The target was a peptidyl-prolyl cis-trans isomerase: MPTMIKKMLAPLLLLVMFGCSSDSSTNDPIDFTEANEQEIQAFIAAQELNAQRSSTGLYYVINDPGFGDRPTSGSNVTVAYRGYFTNGDVFDESGPEGISFNLNQVIPGWTEGITYFGEGGSGMLLVPSRLGYGNTGRGSIPGGAVLVFDVNVLSIN

The starting design was a 76-residue helical minibinder: SNEEREKQLDNLKDRLKGIAKMVLELLLKKNAGSKGKQKKMIAAFERFLKAMKKAKTLKEIVKAYKTFMKAMAEIS

Here is the predicted structure of the unmutated complex.
Amino acid sequence: MPTMIKKMLAPLLLLVMFGCSSDSSTNDPIDFTEANEQEIQAFIAAQELNAQRSSTGLYYVINDPGFGDRPTSGSNVTVAYRGYFTNGDVFDESGPEGISFNLNQVIPGWTEGITYFGEGGSGMLLVPSRLGYGNTGRGSIPGGAVLVFDVNVLSIN
Amino acid sequence: SNEEREKQLDNLKDRLKGIAKMVLELLLKKNAGSKGKQKKMIAAFERFLKAMKKAKTLKEIVKAYKTFMKAMAEIS
Repeated sequence: MPTMIKKMLAPLLLLVMFGCSSDSSTNDPIDFTEANEQEIQAFIAAQELNAQRSSTGLYYVINDPGFGDRPTSGSNVTVAYRGYFTNGDVFDESGPEGISFNLNQVIPGWTEGITYFGEGGSGMLLVPSRLGYGNTGRGSIPGGAVLVFDVNVLSIN
Repeated sequence: SNEEREKQLDNLKDRLKGIAKMVLELLLKKNAGSKGKQKKMIAAFERFLKAMKKAKTLKEIVKAYKTFMKAMAEIS
């Protein structure tokens, strides 16, 4: 399937952008760390989620752990997902067939978070901005945004 | 830039208003038997929306949100 790289370009939100931004806004960048924690904790409470918090600050919910060996941080996986903000506004969504990703080329929240699921696993990733797109953001994702992903790991390739 | 900072804060406001609405809906359902508590909860949400409209800084936004969450916890 030579189009896997092309498919990775279509989901804007899962590509890690490297490079300095010449658009540094101020000498006093906003520190979203506390706001992101408050936002995620409130979302967990409002949705009555059974979330775990990892040592990196990633929050995750395991609905189905899946089967077999879990992917590693360099694995290629096919994931069906819906990405949205905590207010429910969707910023990206795959189809039910999913999109394939190299986990070493996605946001840090996915590189870690997808490893919690085996094949057929499903759950939610709640990603503070430091593990997402940081203070710069990307496209329709503003800097400092918390990202929520409903994920279904269809295959580990 | 000031434009990018303003967009970041506006998006945060939208997200926090969304969560606050979810909290309100959950607690109104859990308190269906108490119209007094429900009225207080709605009033707290309206004060929160007014505070968010006025807020210009991250500190003000977070303060408005924390004030709302504290009020909801005390009412419930």

The site centred on a target helix running from about Phe32 to Gln47, with Ile30 in the loop before it, Glu48 just after it, and the loops around Thr86 and Gly143 alongside. The binder covered it with helices 1 and 3. From helix 1, binder Arg15 formed a salt bridge with target Glu39, lay against Phe85 and Ala145, and hydrogen-bonded to the backbone of Gly144. All structures and effects on binding here were computed, not measured. Each variant was made from, and compared with, the best design at that point, called the parent.

The p.Leu26Tyr mutant had greatly diminished predicted binding. Binder Leu26, on helix 1, had rested against target Glu48 at one end of the site. With tyrosine there, the binder could not be placed reliably, so there were no new contacts to inspect. A long, rigid aromatic side chain may simply have been hard to fit where leucine sat.

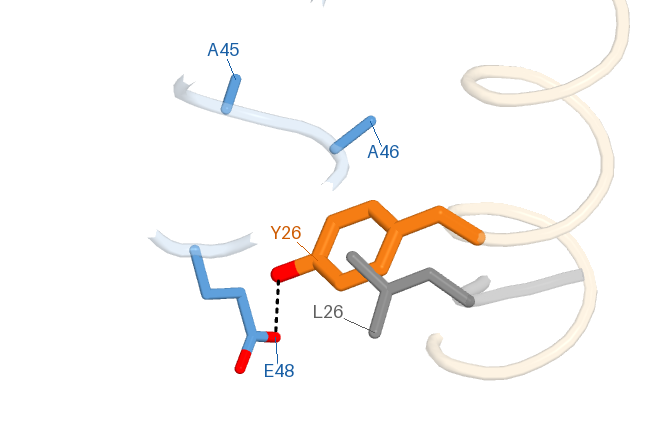
The p.Leu26Tyr change, with the old side chain in gray, the new one in orange, and target Ala45, Ala46 and Glu48 in blue. In every panel, a dashed line is a polar contact in that particular model; some don't hold up in repeat predictions, and the text doesn't count them.

The p.Gln8Glu variant was dropped, being predicted to bind worse. Gln8, early in binder helix 1, had lain against target Phe32 and Gly143 and hydrogen-bonded to the backbone of Asn135. Glutamate only grazed these residues and Ile30. It has nearly the same shape but cannot donate a hydrogen bond, and its charge probably sat poorly beside an aromatic ring and loop backbone.

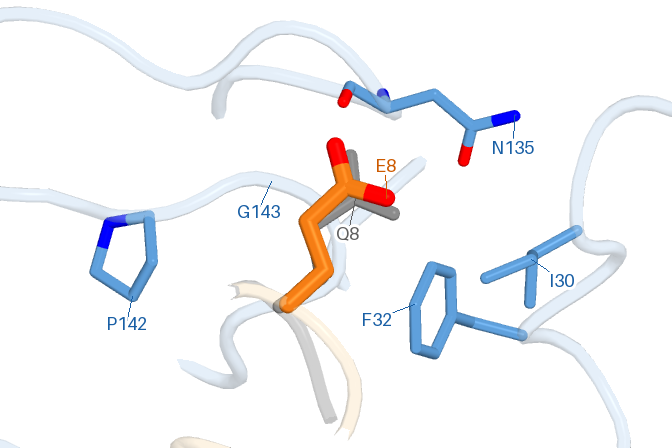
The p.Gln8Glu change among target Ile30, Phe32, Asn135, Pro142 and Gly143.

Following p.Leu58Ala, the modelled complex was less stable. Leu58, on binder helix 3, had made a nonpolar contact with target Ile30, which alanine scarcely reached. Binder Ile19 also lost its contact with target Glu39. The likely reading was that covering Ile30 took more than a methyl group.

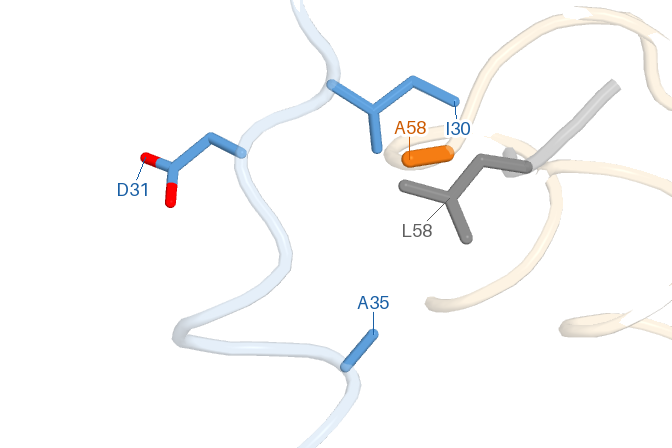
The p.Leu58Ala change beside target Ile30, Asp31 and Ala35.

Relative to the parent, p.Ser1Tyr was predicted to disfavor complex formation. Neither serine nor tyrosine, in the loop at the binder's N-terminus, made any lasting contact with the target, so the contacts did not explain this result.

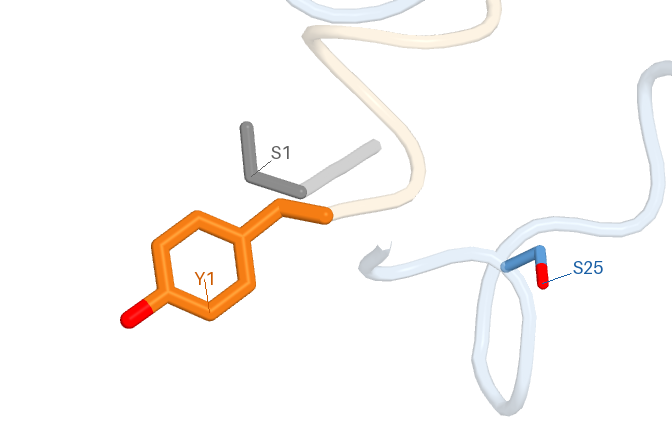
The p.Ser1Tyr change, shown with target Ser25.

In the p.Gln8Val mutant, computed binding was diminished. Valine kept the packing against target Phe32 and Gly143 but could not make the hydrogen bond to Asn135. Nearby, binder Arg5 lost its bond to the backbone of target Asp28, and binder Leu9 came off target Ile30. Taken with the glutamate result, this suggested that the neutral amide of Gln8 helped seat the start of helix 1.

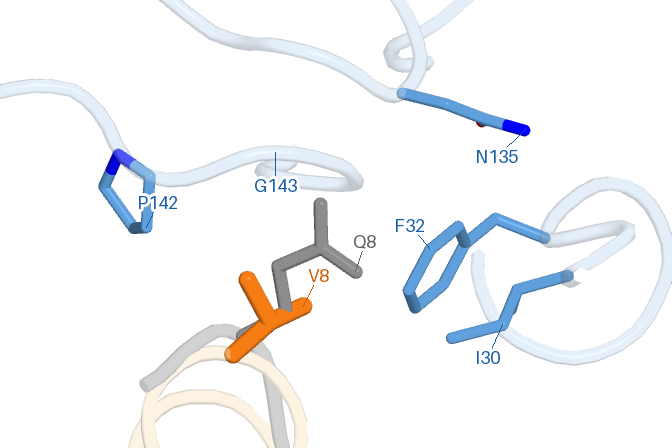
The p.Gln8Val change among target Ile30, Phe32, Asn135, Pro142 and Gly143.

The p.Leu12His variant was expected to bind far worse and was discarded. Binder Leu12, on helix 1, had only brushed target Phe32 and Glu39, yet histidine left no dependable arrangement of the complex. Those light contacts hardly accounted for so large a loss. Perhaps a polar ring could not be accommodated in the interface one turn from binder Arg15.

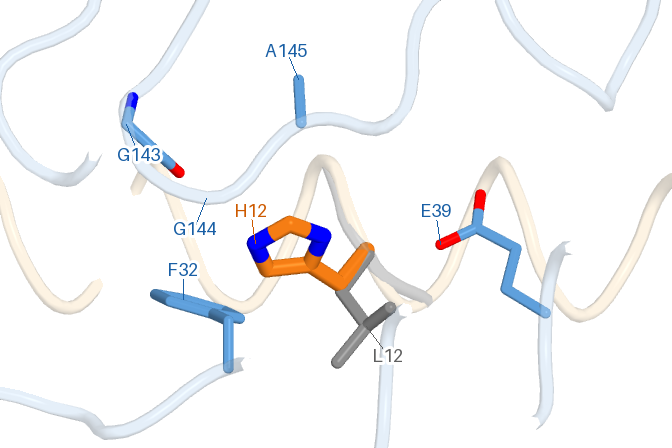
The p.Leu12His variant laid onto the parent's pose, with target Phe32, Glu39, Gly143, Gly144 and Ala145.

After p.Lys30Phe, the complex was predicted to be less stable. Lys30, at the end of binder helix 1, had formed a salt bridge with target Glu48. Phenylalanine instead met Pro2 and Ile5 in the target's hydrophobic N-terminal stretch, and the binder shifted, bringing its Leu26, Met69 and Lys70 against target Ile5, Leu12 and Leu13, respectively. Meanwhile binder Tyr65 left target Ala42, and binder Lys66 lost both its salt bridge to target Glu34 and its contact with Gln38. The new nonpolar contacts apparently did not repay the losses along the target helix.

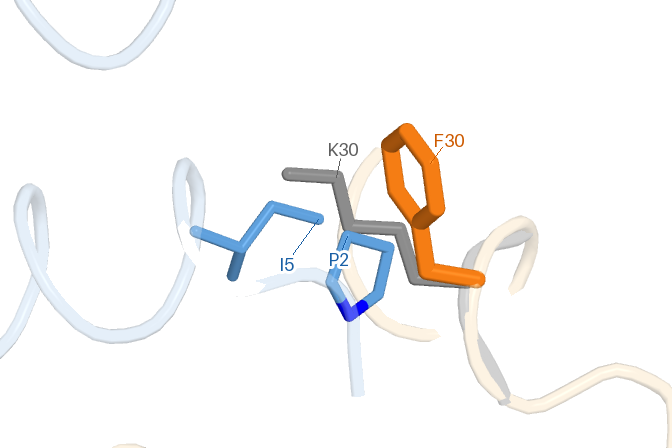
The p.Lys30Phe change with target Pro2 and Ile5, the parent laid onto the new pose.

Compared with the parent, p.Leu26Phe seemed to disfavor the modelled complex. Where leucine had touched target Glu48, phenylalanine lay on target Pro2, and the binder moved. Its Met22 gained a contact with target Ala46, but its Lys30 lost the salt bridge to Glu48. Both aromatic replacements at position 26 had thus done worse, consistent with a preference for a smaller aliphatic side chain.

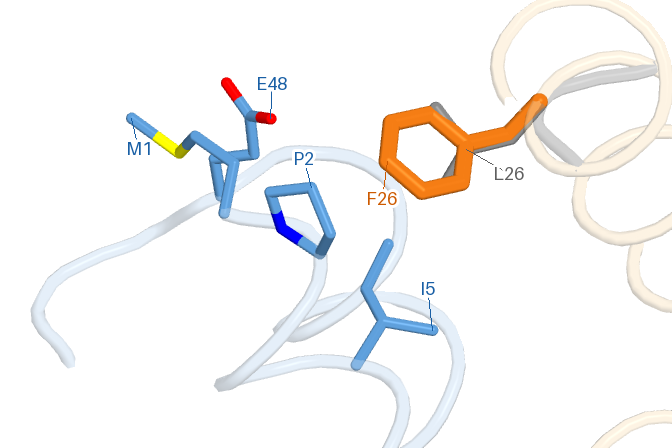
The p.Leu26Phe change with target Met1, Pro2, Ile5 and Glu48, the parent laid onto the new pose.

The p.Leu58Lys mutant showed a steep fall in predicted binding. No trustworthy placement of the binder emerged. Lysine put a charge where leucine had covered target Ile30, and the cost of stripping water from that charge was a plausible cause.

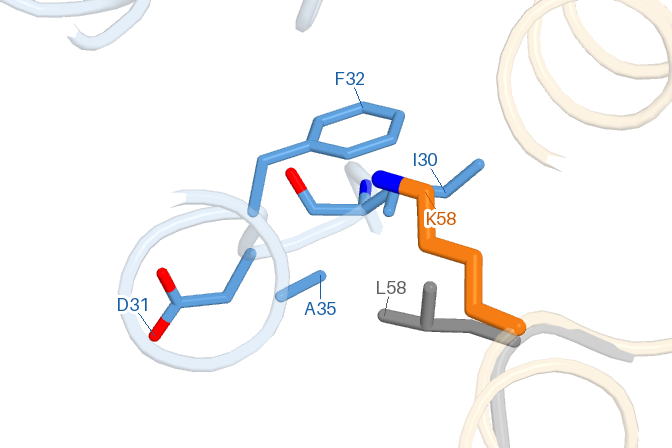
The p.Leu58Lys variant laid onto the parent's pose, with target Ile30, Asp31, Phe32 and Ala35.

The p.Val62Leu variant was a keeper, predicted to bind better. Val62, one turn along binder helix 3 from Leu58, had reached only target Ala35. Leucine held that contact and added Glu34. Alanine's short side chain leaves room on a helix surface, and the longer leucine probably filled it more completely. This variant became the parent.

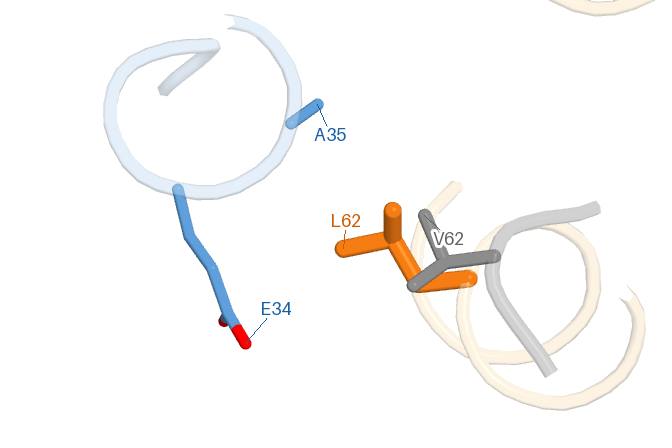
The p.Val62Leu change beside target Glu34 and Ala35.

Following p.Leu58Glu, the computed complex was much less stable than the new parent's. Glutamate still lay against target Ile30, but contacts along binder helix 1 changed: Ile19 traded target Glu39 for Phe43, Met22 lost target Asn87, and Leu26 lost target Glu48. A carboxylate is a poor partner for isoleucine, and nearby target Asp31 may have repelled it, although repulsion could not explain why lysine also fared badly.

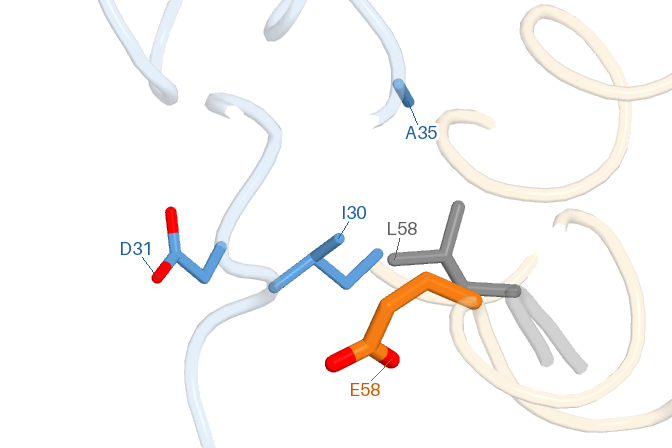
The p.Leu58Glu change beside target Ile30, Asp31 and Ala35.

Relative to the parent, p.Leu58Asn was predicted to disfavor complex formation strongly. Asparagine kept the contact with target Ile30 and even added a hydrogen bond to the backbone of Asp31. However, binder Ile19 again swapped target Glu39 for Phe43, while binder Leu26 and Tyr65 lost target Glu48 and Ala42, respectively. Since asparagine is neutral, the trouble at position 58 looked like polarity in general, which one extra hydrogen bond did not offset.

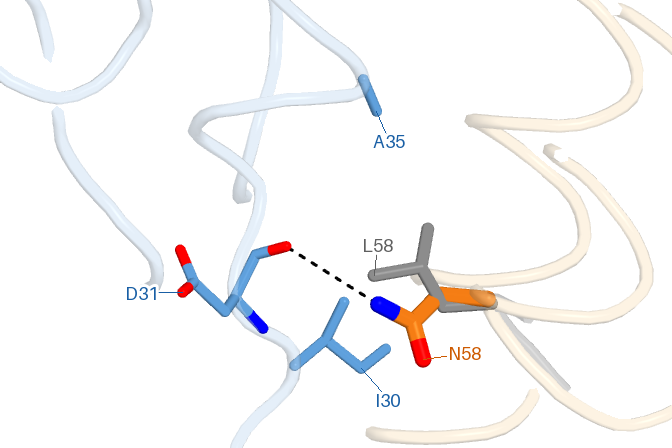
The p.Leu58Asn change beside target Ile30, Asp31 and Ala35.

In the p.Met22Ala mutant, predicted binding was roughly preserved. In the parent, Met22 of helix 1 lay against target Phe43 and Asn87. Alanine merely skimmed target Ala46, and binder Arg15 lost its contact with target Ala145. The methionine contacts seemed to contribute little on balance, or alanine's strong preference for helices compensated. The change was not carried forward.

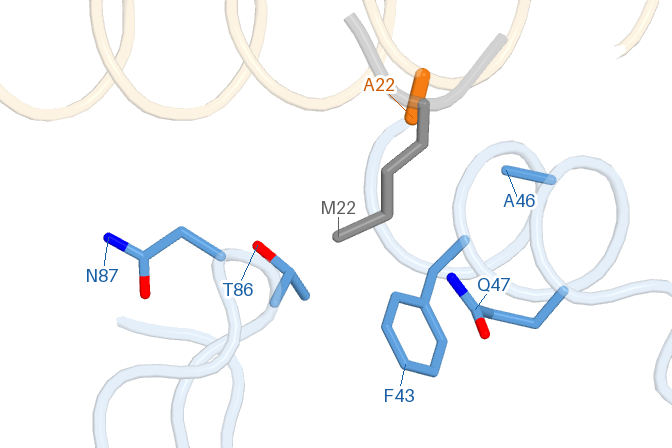
The p.Met22Ala change among target Phe43, Ala46, Gln47, Thr86 and Asn87.

The p.Leu58Pro variant was dropped, with far worse computed binding. The complex had no well-defined geometry to compare with the parent's. Proline lacks both leucine's reach toward target Ile30 and the backbone NH that a helix uses, so it may have disturbed binder helix 3 as well as the contact.

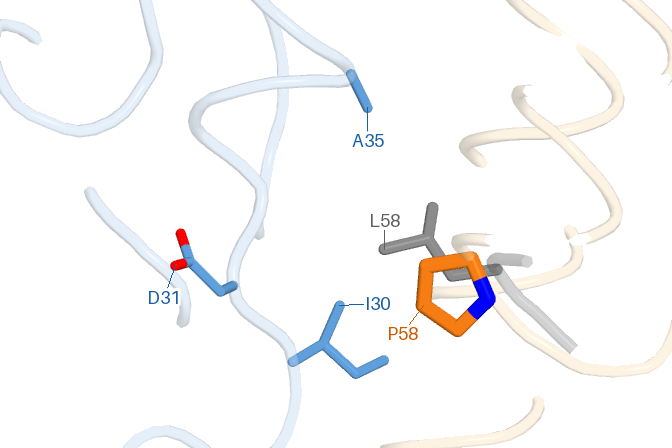
The p.Leu58Pro change beside target Ile30, Asp31 and Ala35.

After p.Asn11Ser, the modelled complex was more stable. At this position on binder helix 1, asparagine and serine both touched target Pro142. Binder Ile19 gained target Phe43, but that contact had also appeared in much poorer variants, so the contacts gave no clear explanation. The smaller side chain may have sat more comfortably against the proline loop. The change joined p.Val62Leu in the parent.

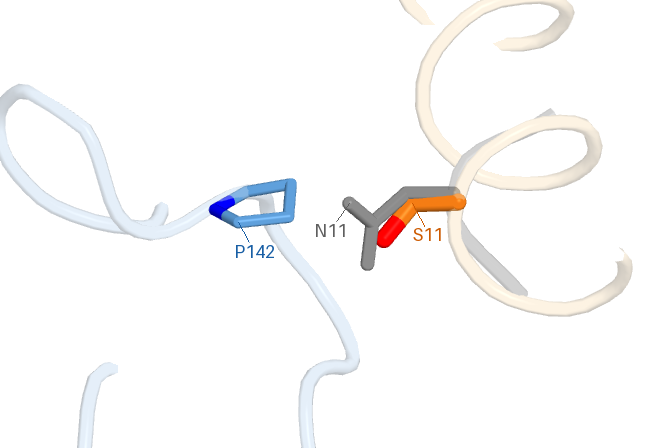
The p.Asn11Ser change beside target Pro142.

Against that parent, p.Ile19Val was predicted to favor complex formation, and it was kept. Ile19, midway along binder helix 1, had contacted target Glu39, Ala42, Phe43 and Thr86. Valine retained only Ala42 and Thr86, while binder Tyr65 moved from target Ala42 to Gln38. The gain came despite a loss of contacts, possibly because trimming one carbon eased crowding against the target helix while keeping a branched, nonpolar side chain.

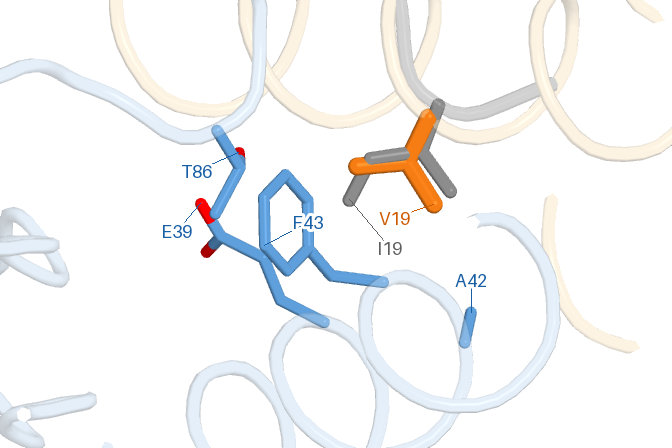
The p.Ile19Val change among target Glu39, Ala42, Phe43 and Thr86.

The best design overall was p.Asn11Ser + p.Ile19Val + p.Val62Leu, predicted to bind far better than the start and modelled with a confident interface: SNEEREKQLDSLKDRLKGVAKMVLELLLKKNAGSKGKQKKMIAAFERFLKAMKKAKTLKEILKAYKTFMKAMAEIS

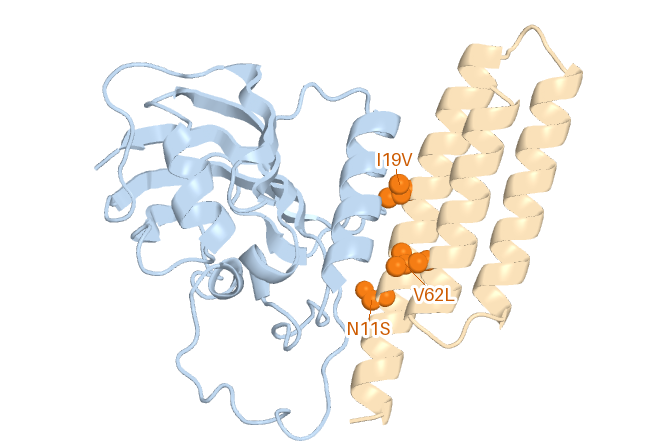
The whole final complex, with the target in pale blue, the binder in pale orange, and the side chains that differ from the start as orange spheres.

For this target, the predictions favored aliphatic side chains along the target helix and the loop before it. The clearest case was binder Leu58 on target Ile30, where alanine did worse and charged, polar or proline replacements did far worse. They also favored leucine at binder positions 12 and 62, both on target Ala35 in the final model, and at 26, against target Ala46 and Glu48. The preferred size varied by position: longer at binder 62, but shorter at 19 and 11, where valine and serine came out ahead, while 22 tolerated alanine.

Around that nonpolar surface, the favored design kept a neutral amide at binder Gln8 for the backbone of target Asn135, and a positive charge at binder Lys30 for target Glu48. Binder Arg15 and Lys66 paired with target Glu39 and Glu34, and binder Arg5 bonded to the backbone of target Asp28, though these positions were never varied. The predictions argued against histidine at binder position 12, tyrosine at 1, and aromatic rings at 26 or 30, which either left the binder without a reliable placement or shifted it into contact with the target's N-terminus at the expense of salt bridges.